The starting design was a nanobody of 117 residues, modelled against immunity protein 8 of a polymorphic toxin system, or possibly one domain of it.

Target sequence: MNAELKRLHSPDIYDLENYKPESPANFSFLLQAMIGPVGEDGEESFDIEVCTPKWIEENCAQDVVIIGSHYLIVREYNYKKIIESIRIFLLGCSGEDWGEVARKVSRLGLWEFEGYES

Starting nanobody, numbered sequentially rather than by an antibody scheme: QVQLVESGGGLVQAGGSLRLSCAASGILISRVSMAWYRQDPGKQRALVARIEIKDTTQYDDSVKGRFTISRDNAKNTVHLQMNSLKPEDTAVYYCNARDFAIPGHYWGQGTQVTVSS

The predicted pose of the binder on its target:
């Protein structure tokens, strides 16, 4: 079983494909990667924070250590490069069932079902 | 535990004003990014306004000049002043905190804003 990117969405950016940050080297937004099994219906959300190095420098407390899970660090906004990078990451996310695959994908983005209790 | 509690929602006539408040506990809002998001039924959440730790702000184009995000670090509270309200502003509004040291976002339960014509 293999993972595939079904679509990208952001609650911060209406139109990801045509997004133009006001400052090309200084932005951050929440990216929701909708990922599911290759050739099957269904998708789950994996939350990724897209940030530039300058944005992190200016907008994180100076005395904090950042645990770098679920970040996409970019020097500029490039929609196609983001898609390619996610797809390349997903090539390493295979397993016998979706639970195994999703746990591997969760290294890229915070899984919507991770930590949920009934 | 981090908790965000929204208040100040309700029913208002078009052209009116509301002030939303978000009381935070378990996190210092002076050290994190704070935001308001909205959600319409059957739709995904969308950013309305954000304020960074250095008080730099960002607004959705549809609310620029009408809404103002602010924070009171002493009370650990974030506000959204909503002026010149329109029926299309009707939604559930969520407070959000983003702490870059710890992955993820913290969300409140939401407060309903309803704008009648």
């Amino acid at each position: 079983m293999n993972a595939e990117l079904k679509r990208l969405h952001s609650p911060d950016i209406y139109d990801l494909e045509n997004y133009k940050p006001e400052s090309p080297a200084n932005f951050s937004f929440l990216l929701q990667a909708m990922i599911g099994p290759v050739g099957e219906d269904g998708e789950e959300s994996f939350d990724i924070e897209v940030c530039t190095p300058k944005w992190i420098e200016e907008n994180c407390a100076q005395d904090v250590v950042i645990i770098g899970s679920h970040y996409l660090i970019v020097r500029e906004y490039n929609y196609k490069k983001i898609i390619e990078s996610i797809r390349i990451f997903l090539l390493g996310c295979s397993g016998e069932d979706w639970g195994e695959v999703a746990r591997k994908v969760s290294r890229l983005g915070l899984w919507e079902f991770e930590g949920y209790e009934s | 535990q981090v908790q965000l509690v929204e208040s100040g929602g309700g029913l208002v006539q078009a052209g009116g004003s509301l002030r939303l408040s978000c009381a935070a506990s378990g996190i210092l809002i002076s050290r994190v990014s704070m935001a308001w998001y909205r959600q319409d039924p059957g739709k995904q959440r969308a950013l309305v306004a954000r304020i960074e730790i250095k008080d730099t702000t960002q607004y959705d184009d549809s609310v620029k000049g009408r809404f103002t995000i602010s924070r009171d670090n002493a009370k650990n509270t974030v506000h959204l002043q909503m002026n010149s309200l329109k029926p299309e502003d009707t939604a559930v509004y969520y407070c959000n905190a983003r702490d870059f040291a710890i992955p993820g976002h913290y969300w409140g339960q939401g407060t309903q804003v309803t704008v009648s014509s």

The nanobody sat on the target with both its framework and its loops. Framework residues Y37, Q44 and L47 met the target's H9, P11 and D12. R31 in CDR1 formed a salt bridge with the target's D63, while in CDR2, R50 paired with D12 and I53 lay against N59 and C60. In CDR3, R98 and H105 engaged the target's E49, F100 rested on W55, C60 and Y71, A101 touched V64, and P103 touched S69.

All structures and changes in binding were computed, and none was checked by experiment. Every replacement was in the nanobody, and each variant was built on and compared with the template, the best design up to that point.

## Variant 1: CDR1 and CDR3

R31K+F100M was predicted to be harmless, leaving the template unchanged. K31 kept the positive charge but lost the salt bridge to the target's D63. M100, flexible and hydrophobic, reproduced phenylalanine's packing on W55, C60 and Y71 and its backbone hydrogen bond to Y71. Nearby, R98 gained the target's W55 and A101 lost V64. Neither the bridge nor the aromatic ring appeared essential.

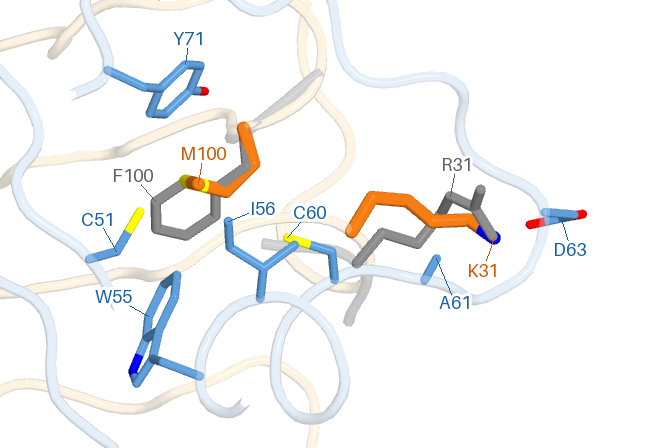
F100M and R31K near the target's W55, C60, D63 and Y71, with old side chains gray, new ones orange and target residues blue. These views use one predicted model apiece and draw its polar contacts as dashes; the discussion ignores those that don't recur across predictions.

## Variant 2: CDR2 and CDR3

E52T+R98E was far less likely to bind, by the model, and had no reliable placement. E52 had only grazed the target's W55 and N59, whereas R98 had formed a salt bridge with E49. Setting one carboxylate against another was a plausible cause, though E52T may have contributed.

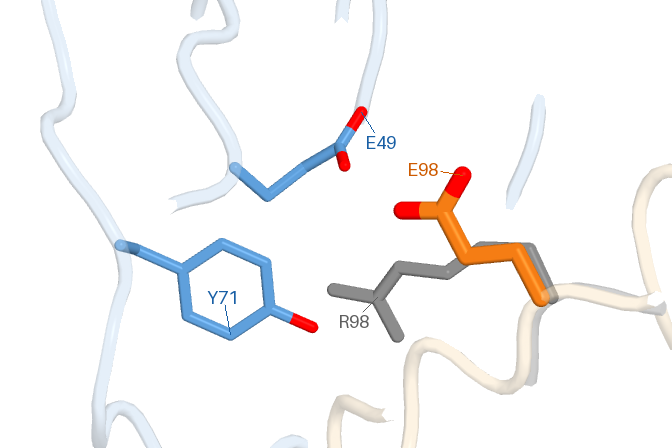
R98E beside the target's E49 and Y71.

## Variant 3: CDR1 and CDR2

R31G+R50G was expected to be a much weaker binder, and the model could not dock it convincingly. Glycine removed the side chains that had paired with the target's D63 and D12. Since variant 1 had tolerated losing the D63 bridge, suspicion fell more on R50G, although either glycine could also have loosened the backbone.

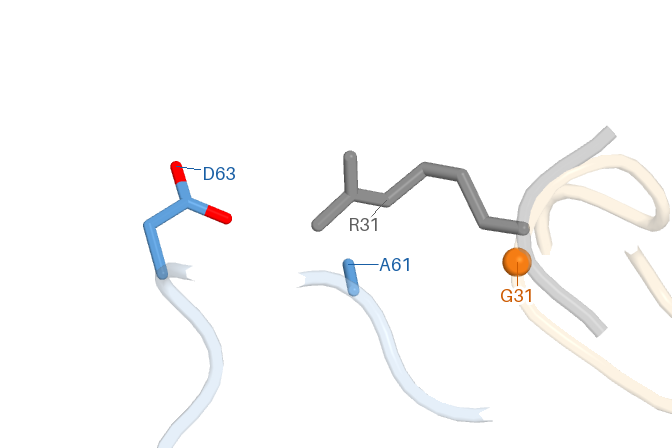
R31G near the target's A61 and D63.

## Variant 4: CDR3

A101L+P103W scored far below the template, with no dependable complex to inspect. The original compact side chains had fitted against the target's V64 and S69. Enlarging both may have crowded the loop off that surface.

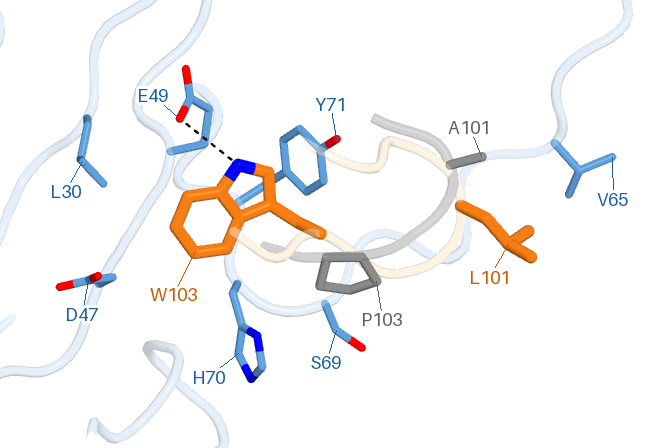
P103W and A101L near the target's E49, V65, S69, H70 and Y71.

## Variant 5: CDR2 and CDR3

With I53F+F100M, predicted affinity stayed about level, and the template was retained. F53 kept isoleucine's contacts with the target's N59 and C60 and also reached A61. M100 again stood in for phenylalanine, with R98 gaining W55 and A101 losing V64. Position 53 seemed to have room for a ring without clearly profiting from it.

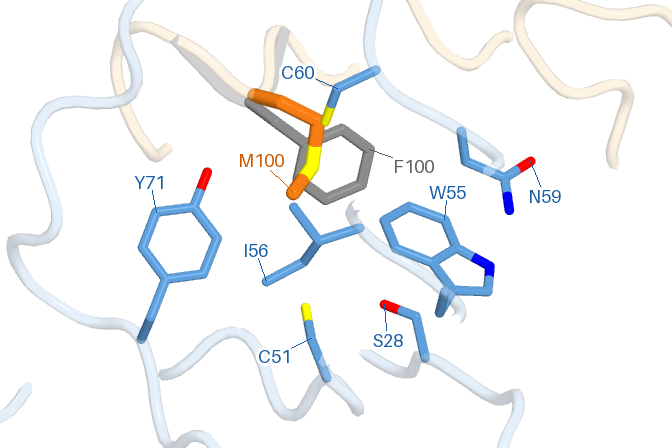
F100M among the target's W55, I56, C60 and Y71.

## Variant 6: CDR2 and CDR3

E52W+A101W was predicted to be very harmful, and no trustworthy arrangement emerged. Bulky indoles replaced a glutamate that skimmed the target's W55 and N59 and an alanine that rested on V64. Either site may have lacked the space.

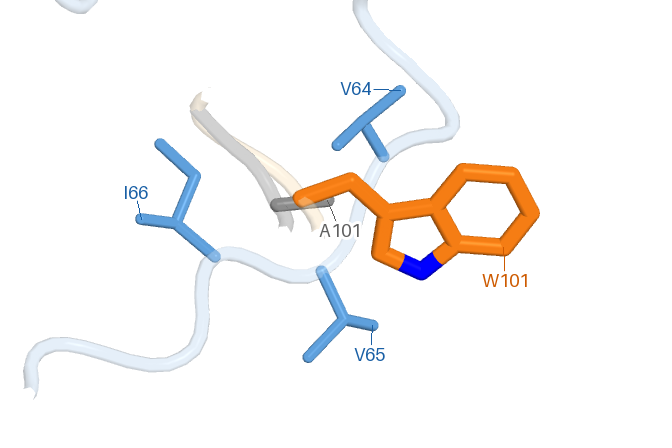
A101W beside the target's V64, V65 and I66.

## Variant 7: CDR2 and CDR3

I53T+P103F was expected to reduce affinity. The smaller, more polar T53 lost the target's C60 and only brushed N59. F103 traded S69 for a broad patch of D47, E49, H70, Y71 and L110, while A101 came off V64. The ring's wider reach apparently failed to offset the lost packing, or carried a cost of its own.

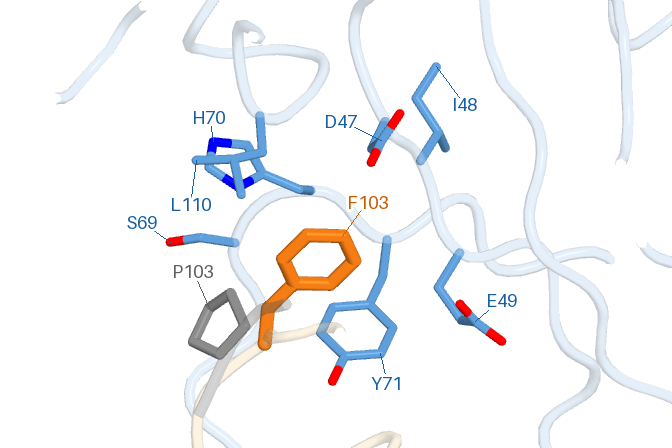
P103F near the target's D47, E49, H70, Y71 and L110.

## Variant 8: CDR3

The model rated A101P+P103K less likely to bind. P101 still lay on the target's V64, but K103 gave up S69 and found no lasting partner, despite the acidic residues nearby. R98 also lost its packing on E49, suggesting that moving the proline or adding lysine had disturbed the loop.

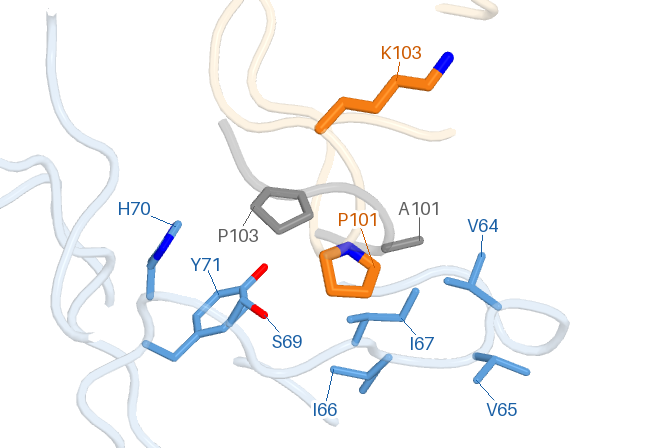
A101P and P103K along the target's V64, I67, S69 and Y71.

## Variant 9: CDR2

R50G+I53T scored far below the template and could not be placed with confidence. It removed the arginine that paired with the target's D12 and shrank the side chain covering N59 and C60. Each replacement had already appeared in a poorer variant, so their shares could not be separated.

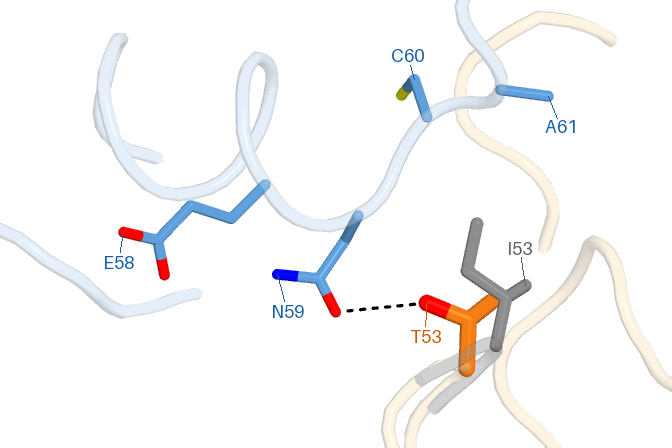
I53T beside the target's N59, C60 and A61.

## Variant 10: CDR2 and CDR3

E52I+A101V was expected to be a weaker binder. I52 packed on the target's N59, which glutamate had only grazed, V101 kept V64, and K54 gained E58. These contacts did not explain the decline, although both new side chains branch close to the backbone and might have strained their loops.

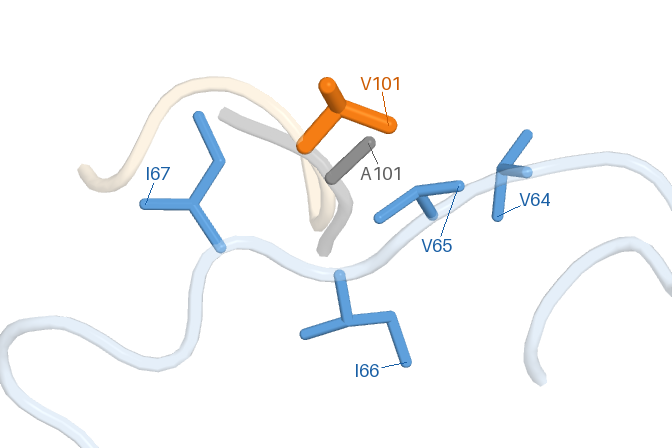
A101V next to the target's V64, V65, I66 and I67.

## Variant 11: CDR1 and CDR3

R31Y+P103S was predicted to be harmful. Y31 lost the salt bridge to the target's D63 and made nothing in its place. Where proline had packed on S69, serine hydrogen-bonded to that residue's backbone and touched Y71, and K54 again reached E58. The hydrogen bond may have gained little, since a hydroxyl must shed water to form it.

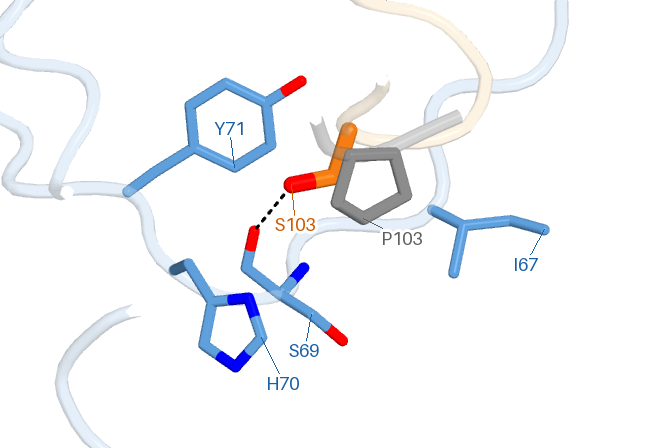
P103S near the target's S69, H70 and Y71.

## Variant 12: CDR2 and CDR3

I53K+P103T was much less likely to bind, by the model, which found no convincing fit. Lysine brought a charge where isoleucine had covered the target's N59 and C60, and threonine put a branched, polar group in proline's place by S69. Either could have been a poor match.

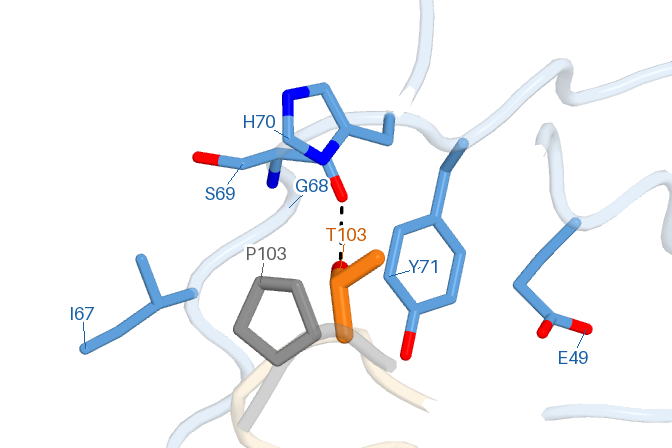
P103T near the target's E49, S69, H70 and Y71.

## Variant 13: CDR1 and CDR3

S33G+P103A was expected to enhance affinity and became the template. Position 33 had no stable contact with the target before or after. A103 exchanged proline's contact with S69 for packing on E49, H70 and Y71, while A101 left V64. A small methyl group, free of proline's ring, may have let CDR3 settle closer, though an indirect effect of G33 remained possible.

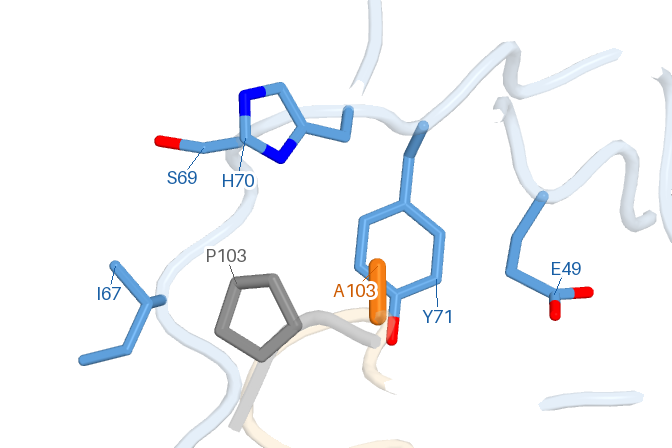
P103A beside the target's E49, S69, H70 and Y71.

## Variant 14: CDR3

D99L+F100L scored below the new template. D99 had no steady partner, and L99 scarcely reached the target's Y71. L100 kept W55, C60 and the backbone hydrogen bond to Y71, but lost phenylalanine's packing on Y71. I102 gained the target's I67 and A103 formed a backbone hydrogen bond with S69, while E52 lost the packing on W55 that it had in the template. These mixed changes did not single out a cause.

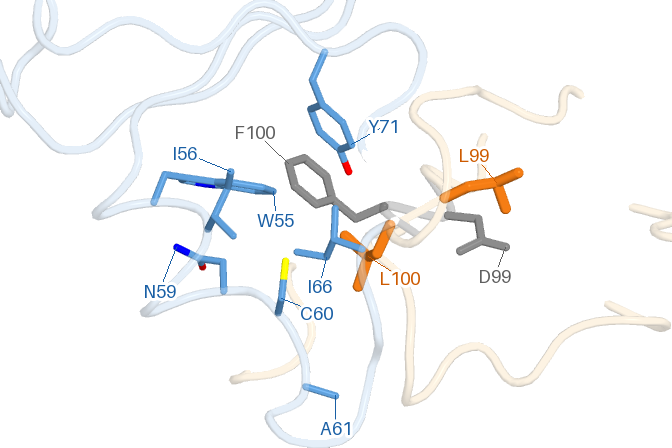
F100L and D99L near the target's W55, C60, I66 and Y71.

## Variant 15: CDR2

R50H+K54Y was expected to reduce affinity. Histidine, shorter than arginine and mostly uncharged, lost the salt bridge to the target's D12. The template's K54 had hydrogen-bonded to the backbone of E58, whereas Y54 only skimmed E58 and C60. E52 also slipped off W55, so CDR2 appeared to have lost much of its grip.

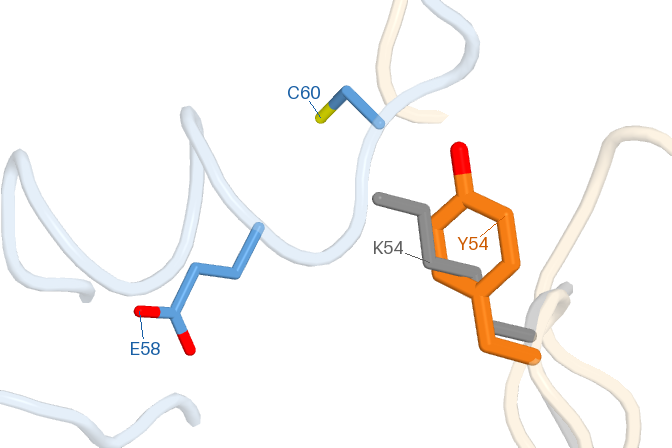
K54Y beside the target's E58 and C60.

## Variant 16: CDR3

F100L+G104R was expected to be a stronger binder and was carried forward as the template. L100 again gave up packing on the target's Y71 while keeping W55, C60 and the backbone hydrogen bond, but this time also reached E49. G104 had made no steady contact, and R104 only brushed L110. Its charge may have suited the acidic target, or it may have restrained the loop. Because F100L also appeared in variant 14, its effect seemed to depend on, or be outweighed by, the accompanying replacement.

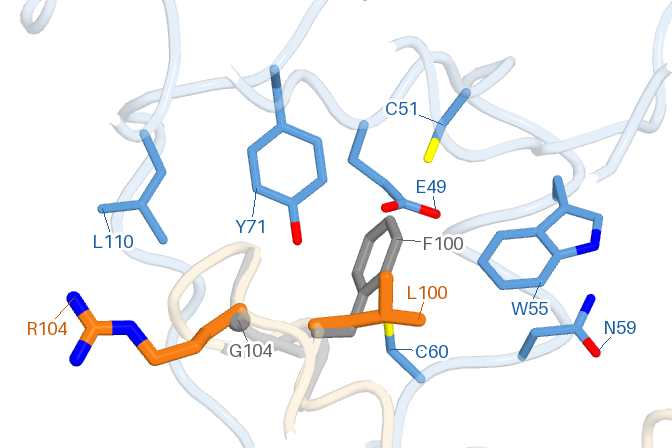
F100L and G104R near the target's E49, W55, C60, Y71 and L110.

## Variant 17: CDR3

R98W+R104G was predicted to be very harmful and yielded no credible complex. The template's R98 had hydrogen-bonded to the target's S28, packed on E49 and W55, and formed a salt bridge with E49, which neutral tryptophan could not do. R104G surrendered only a glancing contact with L110 and restored a glycine that earlier templates had tolerated, making R98W the likelier cause.

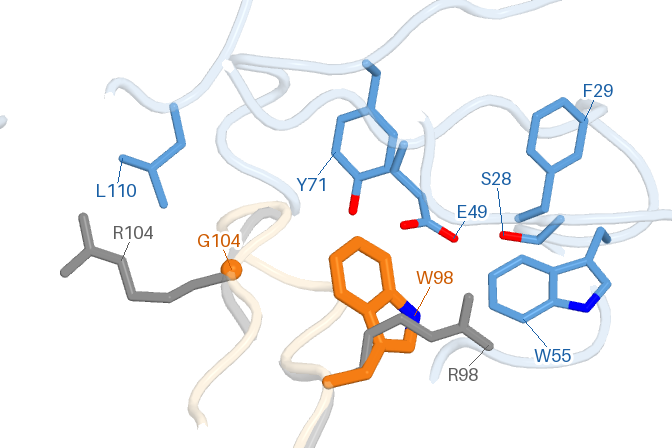
R98W and R104G near the target's S28, E49, W55 and L110.

## Variant 18: CDR2

R50Y+I53L scored far below the template and was not kept. Y50 packed on the target's W55 instead of pairing with D12, and L53 held C60 and A61 but lost N59. R98 picked up a salt bridge with D12 while losing S28 and W55, and K54 lost its hydrogen bond to E58. The interface seemed to have shifted, and the substitute bridge did not rescue it.

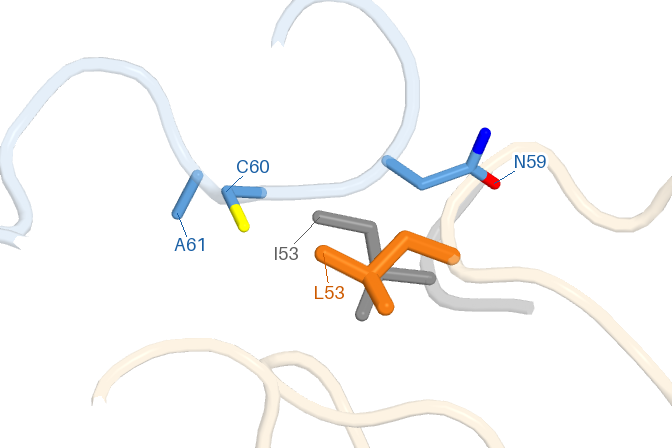
I53L beside the target's N59, C60 and A61.

## The final design

The best design was variant 16, carrying S33G+F100L+P103A+G104R. It was expected to be a much stronger binder than the start, though its modelled interface was only moderately certain.

Final sequence: QVQLVESGGGLVQAGGSLRLSCAASGILISRVGMAWYRQDPGKQRALVARIEIKDTTQYDDSVKGRFTISRDNAKNTVHLQMNSLKPEDTAVYYCNARDLAIARHYWGQGTQVTVSS

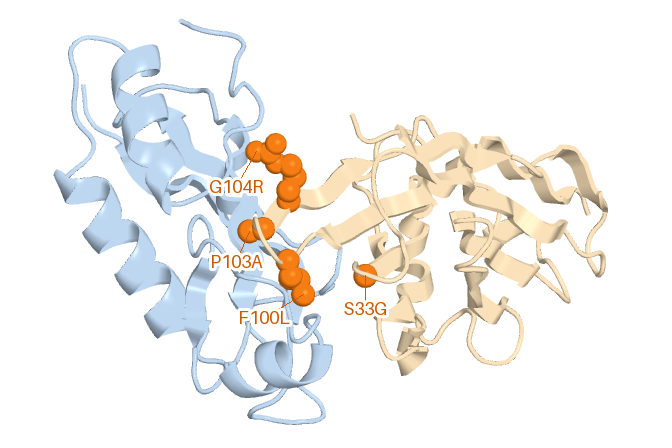
The whole final complex, with the target pale blue, the nanobody pale orange and side chains that differ from the start shown as orange spheres.

## What the target wanted

The predictions favored arginine at nanobody positions 50 and 98, facing the target's D12 and E49. Every variant that replaced either fared worse, although always alongside another replacement. The bridge from R31 to the target's D63 appeared more dispensable. Nanobody residues Y37, Q44 and L47 on the target's H9 to D12 stretch, and H105 on L30 and E49, remained in the final interface but were never varied.

Hydrophobic side chains suited nanobody positions 53 and 100: isoleucine or phenylalanine at 53 against the target's N59 and C60, and phenylalanine, methionine or leucine at 100 against W55 and C60. Alanine was favored at 101 and 103, where the final loop made a backbone hydrogen bond to the target's I67 and packed on H70 and Y71. The model also favored keeping E52 and K54, with G33 and R104 supported only as members of their pairs.

The changes to avoid, by these predictions, were removing either key arginine, putting polar or charged residues at 53, enlarging 101, and placing bulky or polar side chains at 103. Added contacts alone were a poor guide to predicted affinity.